# Mutational analysis of a nanobody against an SCP2 domain-containing protein

The target is an SCP2 domain-containing protein from Alphaproteobacteria.

Target sequence: MPSTEILDALNADPSVQRRLRFANCVFRIETGGDCWLLALQGGKVAPAPADAAADVTIRIAPEAWAAFQQPVPPPGCHDIYAMAETGRADVSGDFLTLFRYSYVLKDILQQLATGRMFG

Starting nanobody, numbered sequentially: EVQLVESGGGVVQPGGSLRLSCAASGSISSDDLRAWYRQAPGKQRELVALIFSSGMKDSADSVKGRFTISRVNAKDTVYLQMNSLRPEDTALYYCYMLQHPDDELPEYWGQGTLVTVSS

Co-folded model of the target and the binder:
């Protein structure tokens, strides 16, 4: 479950607000035994309802997720594209939506996973 | 400014093959998404296949196993190899580009190349 404190900090960040201002999508992130449903909507990121349909699903191998959580992730585990290219993650769904939000999603996931609040 | 020019369309019998090309020129980002869309008479334009600059790609279920998207980044060119063509593949085929994540991106469209599959 993503931290409410970190979500509040992300939603207070003007950069996140700007980069998500036109968003209206749900990402499903599976990391081994965990599942996060993240709604990106109207300049904010929040947990989606448990029954929400995801626009994009990203399934990350447990070892890749652990490596991604490091302060400086190693090559091949440093972003979603690298993990997918090397077989460490599987991506399905609306790839246009993935493309549009891939950079801000990477930043959101790193903060949620590591607990670091600023850039 | 980016310009997209399609080529390779034509008339082919069912079961035949065609290879479409889309050359891009202008100020091209190193992190872009390229795609092929098609529009048959009386139908809405639909996504056929897409490919990221990384090589990550996807295609519509209706063309999986028959159509293959590829790209040569050094030539700023994407290809659509179309095999086992069917009459329902008859359409105008459009090249498409999103230039960069994280921005409200200008979309670029080619003028279209006609593919006709008839006996």
């Amino acid at each position: 479950m993503p931290s409410t404190e970190i979500l509040d900090a992300l939603n207070a960040d003007p950069s996140v607000q700007r980069r998500l201002r036109f968003a209206n999508c749900v990402f499903r992130i599976e990391t081994g035994g965990d599942c996060w449903l993240l709604a990106l909507q109207g300049g904010k990121v929040a947990p989606a309802p448990a029954d929400a349909a995801a626009d994009v699903t990203i399934r990350i191998a447990p070892e890749a997720w652990a490596a991604f959580q490091q302060p400086v992730p190693p090559p091949g585990c440093h972003d979603i594209y690298a993990m997918a290219e090397t077989g460490r993650a599987d991506v399905s769904g609306d790839f246009l939506t993935l493309f549009r939000y891939s950079y801000v999603l990477k930043d959101i996931l790193q903060q949620l996973a590591t607990g670091r609040m600023f850039g | 400014e980016v310009q997209l020019v399609e080529s390779g369309g034509g008339v082919v019998q069912p079961g035949g093959s065609l290879r479409l090309s889309c050359a891009a020129s202008g100020s091209i980002s190193s992190d872009d998404l390229r795609a092929w869309y098609r529009q048959a008479p009386g139908k809405q334009r639909e996504l056929v296949a897409l490919i990221f600059s990384s090589g990550m790609k996807d295609s519509a279920d209706s063309v999986k196993g028959r159509f293959t998207i590829s790209r040569v980044n050094a030539k700023d060119t994407v290809y659509l190899q179309m095999n086992s063509l069917r009459p329902e593949d008859t359409a105008l085929y459009y090249c498409y580009m999103l230039q960069h994540p994280d921005d409200e991106l200008p979309e670029y469209w080619g003028q279209g190349t006609l593919v006709t599959v008839s006996s």

All structures and effects described here are computational predictions, with no experimental test behind them.

(1) The first variant introduces L33F, L98S and P101R into the starting design, the initial baseline. All three original residues touch target Phe99, with Leu33 also reaching target Leu96, Leu98 reaching Arg100 and Pro101 reaching Tyr103. Predicted affinity is essentially unchanged, and the baseline stays. Phe33 adds target Phe95 and binder His100 engages Phe99, perhaps offsetting the contacts that Ser98 and Arg101 give up.

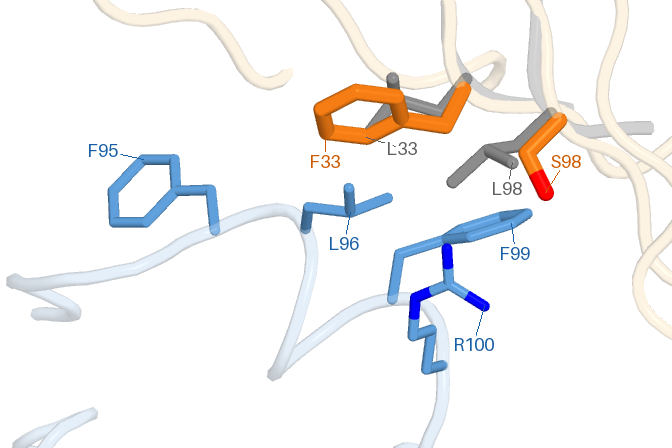
L33F and L98S (old side chains gray, new orange) with target Phe95, Leu96, Phe99 and Arg100 (blue). Each close-up shows one of several predicted models, with close polar atoms joined by dashes; the text follows the consensus of the predictions, so the two can differ.

(2) D32N and L98I alter Asp32, which grazes target Phe99, and binder Leu98, which lies against target Phe99 and Arg100. Predicted affinity increases, and both mutations enter the baseline. Ile98 additionally reaches target Leu96, and binder His100 hydrogen-bonds to the Phe99 backbone. The branched isoleucine may fit this hydrophobic surface better, although its effect cannot be separated from the charge removal at position 32.

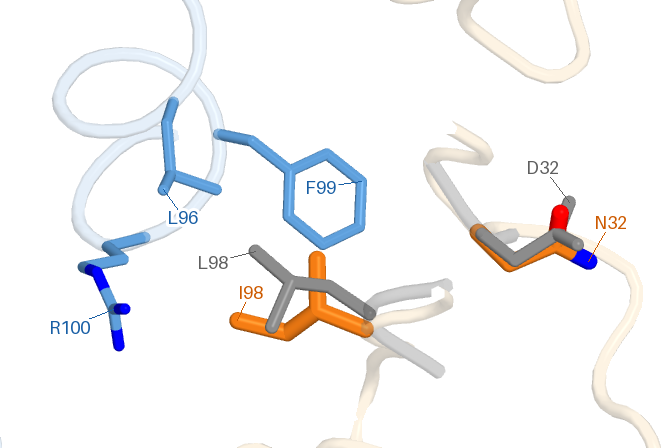
L98I and D32N with target Leu96, Phe99 and Arg100.

(3) L33V, L105D and E107T replace Leu33, on target Phe99, and two partners of target Arg100: Leu105 rests against it and Glu107 forms a salt bridge. The combination is computed to be strongly unfavorable. Val33 keeps its contact, but Asp105 hardly reaches the arginine and Thr107 disengages, so a weaker hold on Arg100 is a likely cause.

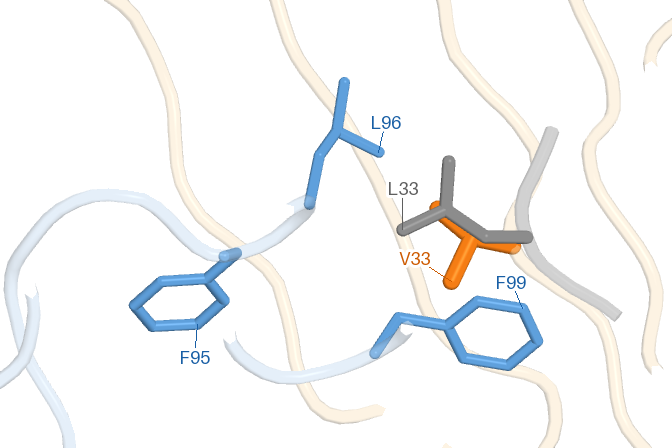
L33V with target Phe95, Leu96 and Phe99.

(4) L33R, L50Q and P101G change residues touching target Phe99, Phe95 and Tyr103, respectively. Predicted affinity decreases sharply. The complex cannot be modelled reliably, leaving the new contacts unknown. Charged and polar side chains plausibly pay a high cost for shedding water beside the two phenylalanines.

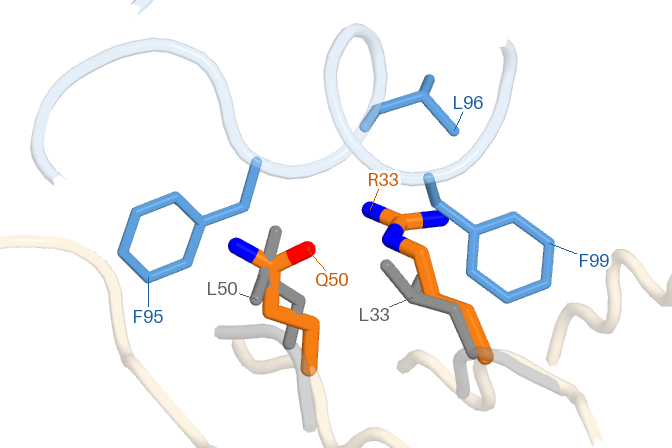
L33R and L50Q with target Phe95, Leu96 and Phe99.

(5) S54V, D58N and P101V affect Ser54, which brushes target Glu85, Asp58, on target Phe95, and Pro101, on target Tyr103. The set is predicted to be helpful and is carried forward. Val54 meets target Tyr81, Asn58 stays on Phe95, and Val101 makes no lasting contact. Added hydrophobic packing and a neutral neighbor for Phe95 may both contribute.

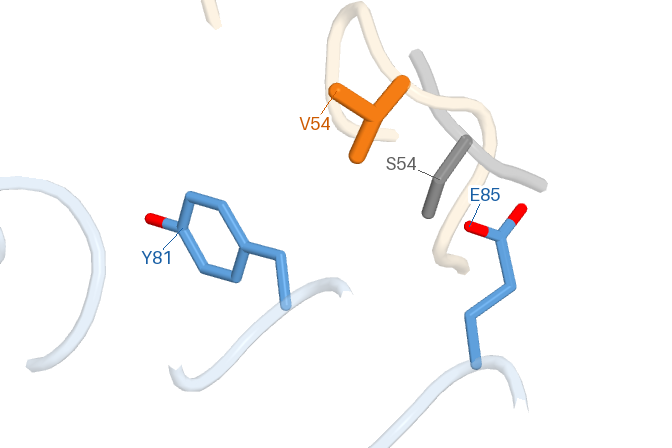
S54V with target Tyr81 and Glu85.

(6) N32D and N58D restore two aspartates, alongside Q99P. Asn58 contacts target Phe95, while Asn32 and Gln99 only skim target Phe99. Predicted affinity decreases. The aspartates make similar contacts, but binder Ile98 loses target Leu96, and binder Glu104 loses its salt bridge to target Arg21. The restored charges or a proline-induced shift of CDR3 could be responsible.

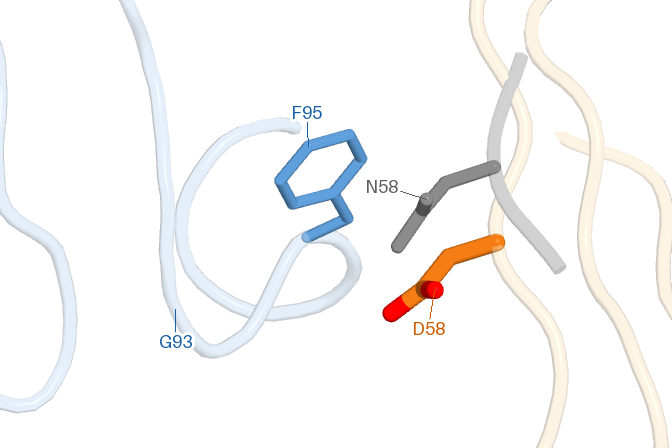
N58D with target Gly93 and Phe95.

(7) This variant combines L33M, F52Q and E107F. Phe52 nestles among target Tyr81, Phe95, Leu98 and Phe99, while Leu33 touches Phe99 and Glu107 pairs with target Arg100. The mutations are predicted to be very harmful. Met33 adds target Leu96, but Gln52 keeps only Tyr81 and Phe99, and Phe107 finds no partner. Losing both aromatic packing and a salt bridge probably explains the result.

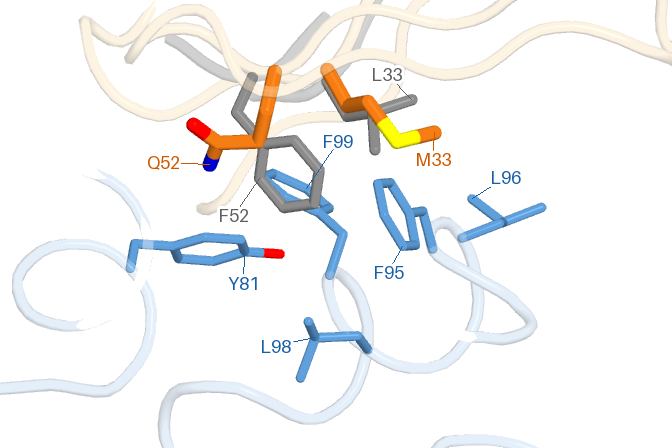
F52Q and L33M with target Tyr81, Phe95, Leu96, Leu98 and Phe99.

(8) L50A and E104D shorten Leu50, which sits on target Phe95, and Glu104, which pairs with target Arg21. The variant is computed to be unfavorable. Ala50 scarcely reaches the ring, and Asp104 loses the salt bridge despite keeping its charge. Side-chain length appears to matter at one or both positions.

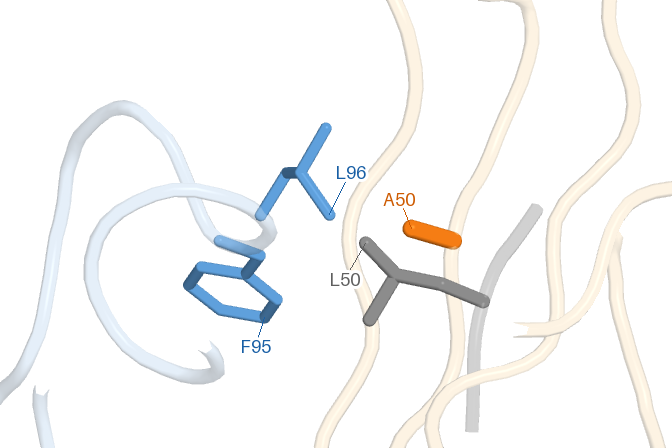
L50A with target Phe95 and Leu96.

(9) D31E, L33F and D103A replace Asp31, hydrogen-bonded to target Tyr103, Leu33, on target Phe99, and Asp103, salt-bridged to target Arg18 and Arg19. Predicted affinity decreases. Glu31 and Phe33 pack more widely, but the hydrogen bond and those salt bridges disappear, as does the Glu104 bridge to target Arg21. The extra packing seemingly cannot replace these polar interactions.

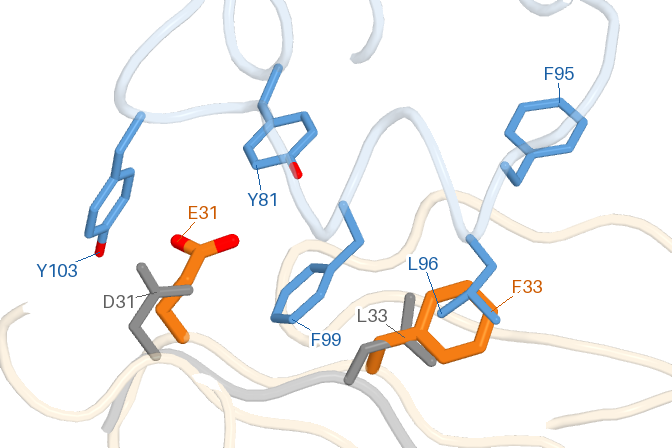
L33F and D31E with target Tyr81, Phe95, Leu96, Phe99 and Tyr103.

(10) N32D, L33H and N58L alter Asn32, at the edge of target Phe99, Leu33, against that ring, and Asn58, on target Phe95. Together they are computed to be highly unfavorable. No dependable binding geometry emerges to explain this. A polar residue at position 33, also present in variant 4, may be poorly suited to the hydrophobic surface.

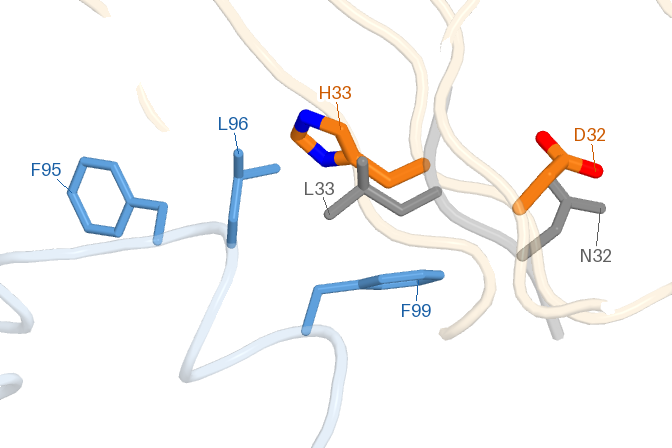
L33H and N32D with target Phe95, Leu96 and Phe99.

(11) N32T, I98T and D103T introduce threonines. Asn32 grazes target Phe99, Ile98 covers target Leu96, Phe99 and Arg100, and Asp103 pairs with target Arg18 and Arg19. A large decrease in predicted affinity follows. Thr98 retains only Phe99, and the salt bridges from binder positions 103, 104 and 107 all vanish, suggesting a general loosening of CDR3.

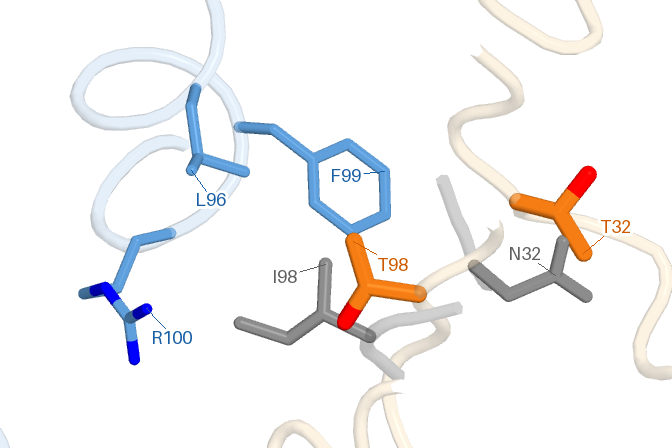
I98T and N32T with target Leu96, Phe99 and Arg100.

(12) D31S, F52Y and L105W replace Asp31, bonded to target Tyr103, Phe52, in the hydrophobic patch around target Phe95, and Leu105, on target Arg100. The variant is predicted to be severely harmful. Its placement on the target is too uncertain to assign contacts. A buried Tyr52 hydroxyl, a bulky Trp105 and the loss of Asp31 are all possible causes.

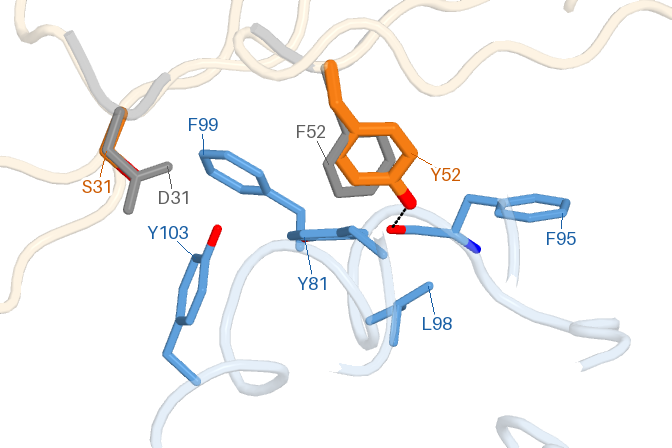
F52Y and D31S with target Tyr81, Phe95, Leu98, Phe99 and Tyr103.

(13) D31F, N58W and L105Y put aromatic rings at positions touching target Tyr103, Phe95 and Arg100, respectively. Predicted affinity decreases steeply. Each ring keeps that partner, and Tyr105 adds target Phe99 and a hydrogen bond to the Arg100 backbone. However, binder position 31 and His100 lose their hydrogen bonds and Ile98 leaves target Leu96, so the added bulk may disturb the existing fit.

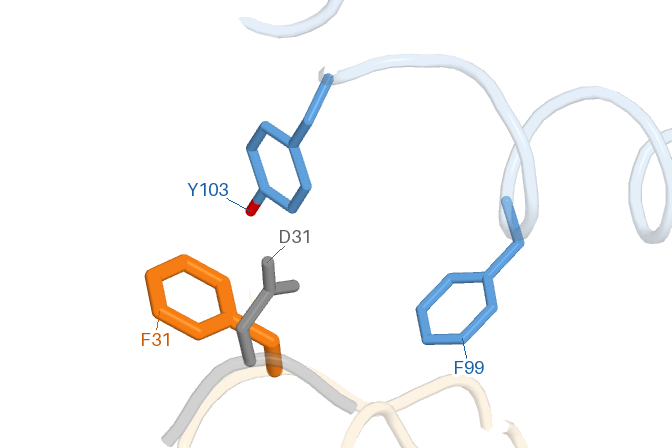
D31F with target Phe99 and Tyr103.

(14) D31K, L33I and L105F change the respective partners of target Tyr103, Phe99 and Arg100. The result is computed to be unfavorable. Ile33 gains target Leu96 and Phe105 gains Phe99, but Lys31 touches Tyr103 without a hydrogen bond, and binder His100 loses its bond to the Phe99 backbone. Again, the lost hydrogen bonds may outweigh the new packing.

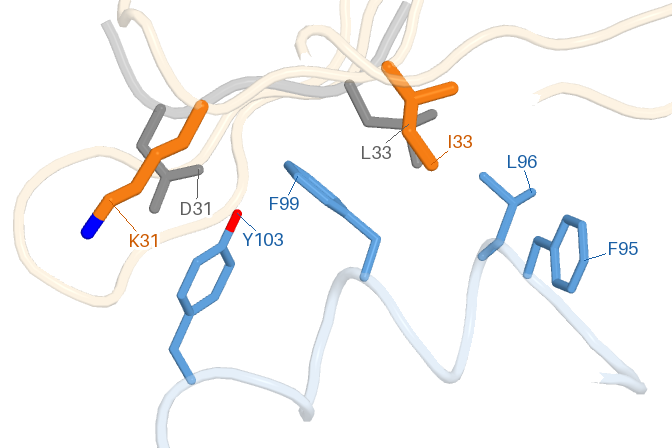
L33I and D31K with target Phe95, Leu96, Phe99 and Tyr103.

(15) Of the residues replaced by I28V, R34M and M56L, only Met56 consistently touches the target, at Tyr81 and Phe95. The variant is computed to be favorable and becomes the baseline. Leu56 has the same partners, and Val28 and Met34 remain out of contact. The contacts therefore do not explain the gain, although leucine's lower flexibility could help.

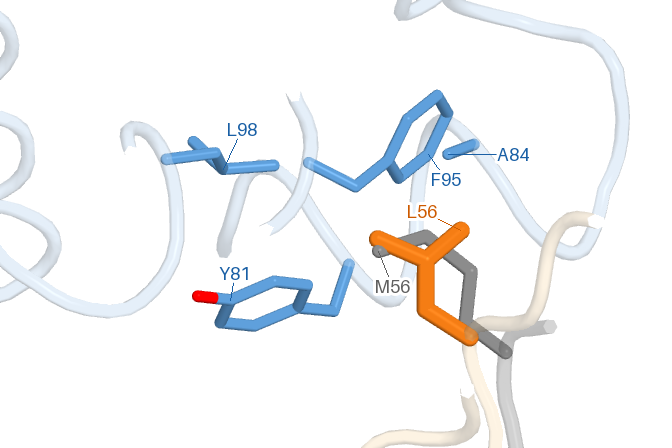
M56L with target Tyr81, Ala84, Phe95 and Leu98.

(16) L56W, Y96V and L105M affect Leu56, on target Tyr81 and Phe95, Tyr96, which skims target Leu96 and Arg100, and Leu105, on Arg100. They are predicted to be very harmful. Met105 adds target Phe99, but Trp56 loses Tyr81, Val96 disengages, and binder Glu104 separates from target Arg21. Tryptophan may be too large here, or Tyr96 may help support CDR3.

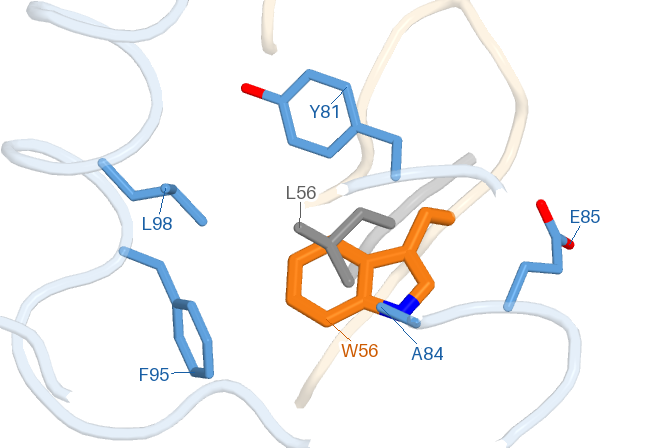
L56W with target Tyr81, Ala84, Glu85, Phe95 and Leu98.

(17) N32I, F52W and D103V replace Asn32, beside target Phe99, Phe52, in the hydrophobic patch, and Asp103, paired with target Arg18 and Arg19. Predicted affinity decreases. Trp52 trades target Phe95 for Ser102, and CDR2 gains hydrogen bonds to target Glu85 while its Val54 leaves target Tyr81. This rearrangement probably fails to offset the salt bridges lost at binder positions 103 and 104.

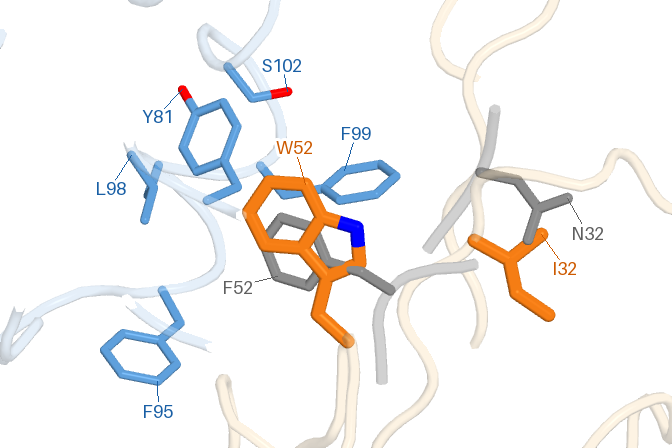
F52W and N32I with target Tyr81, Phe95, Leu98, Phe99 and Ser102.

(18) L33F, L50I and L105Q alter Leu33, now on target Leu96 and Phe99, Leu50, on target Phe95, and Leu105, on target Arg100. The combination is predicted to be harmful. Phe33 and Ile50 both touch Phe95, but Gln105 largely withdraws from Arg100, and binder Asp103 loses its bridge to target Arg19. These weakened CDR3 contacts are a plausible cause.

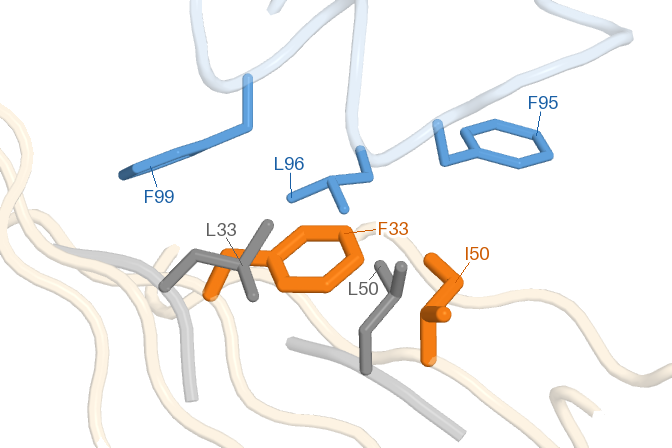
L33F and L50I with target Phe95, Leu96 and Phe99.

(19) N32M and F52V change Asn32, marginally in contact with target Phe99, and Phe52, which spans target Tyr81, Phe95, Leu98 and Phe99. The pair is computed to be unfavorable. Met32 stays peripheral, Val52 reaches only Tyr81 and Phe99, and salt bridges to target Arg19 and Arg21 are lost. Valine is probably too small to fill the site.

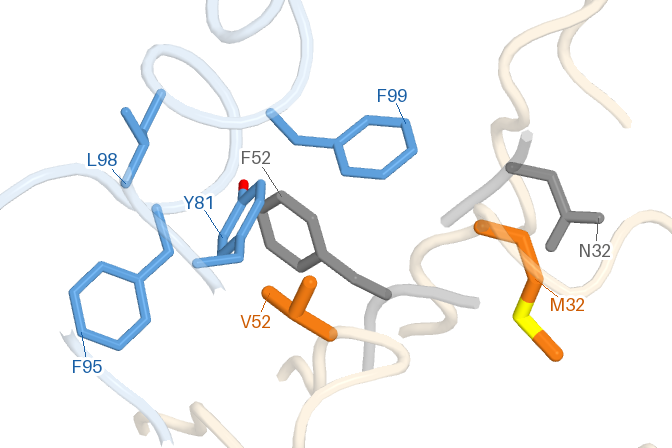
F52V and N32M with target Tyr81, Phe95, Leu98 and Phe99.

The best design is variant 15, whose predicted affinity is far above that of the starting nanobody and whose interface is modelled with confidence. It carries I28V, D32N, R34M, S54V, M56L, D58N, L98I and P101V.

Final sequence: EVQLVESGGGVVQPGGSLRLSCAASGSVSSDNLMAWYRQAPGKQRELVALIFSVGLKNSADSVKGRFTISRVNAKDTVYLQMNSLRPEDTALYYCYMIQHVDDELPEYWGQGTLVTVSS

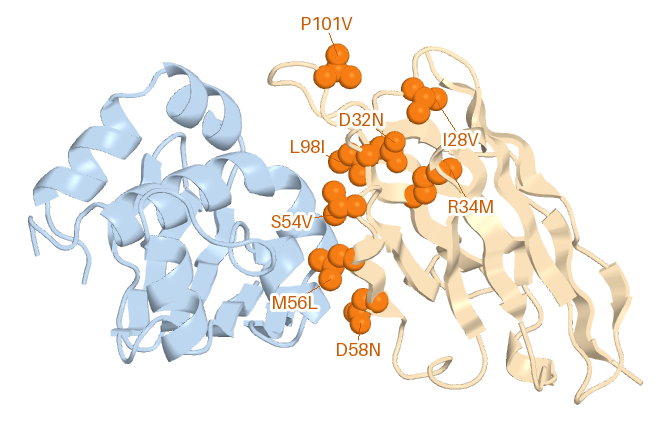
The final complex, with the target pale blue, the binder pale orange and the side chains that differ from the start as orange spheres.

The predictions favor a binder that covers target Tyr81, Phe95, Leu96, Leu98 and Phe99 with closely fitting hydrophobic side chains. Binder Phe52 is central, supported by aliphatic Leu33, Leu50, Val54, Leu56 and Ile98, with neutral asparagines at positions 32 and 58. Around this core, they favor hydrogen bonds from binder Asp31 to target Tyr103 and from binder His100 to the Phe99 backbone. They also favor an acidic CDR3 facing the target's arginines: Asp103 for Arg18 and Arg19, Glu104 for Arg21, and Glu107 for Arg100, against which binder Leu105 also rests.

Because every variant combines mutations, preferences at single positions remain inferences. The predictions argue against polar residues at binder positions 33 and 50, replacing Asp31, Phe52 or Leu105, and shortening or neutralizing the salt-bridging CDR3 acids. Larger aromatic side chains often add contacts, but no variant introducing one is predicted to bind better than its baseline.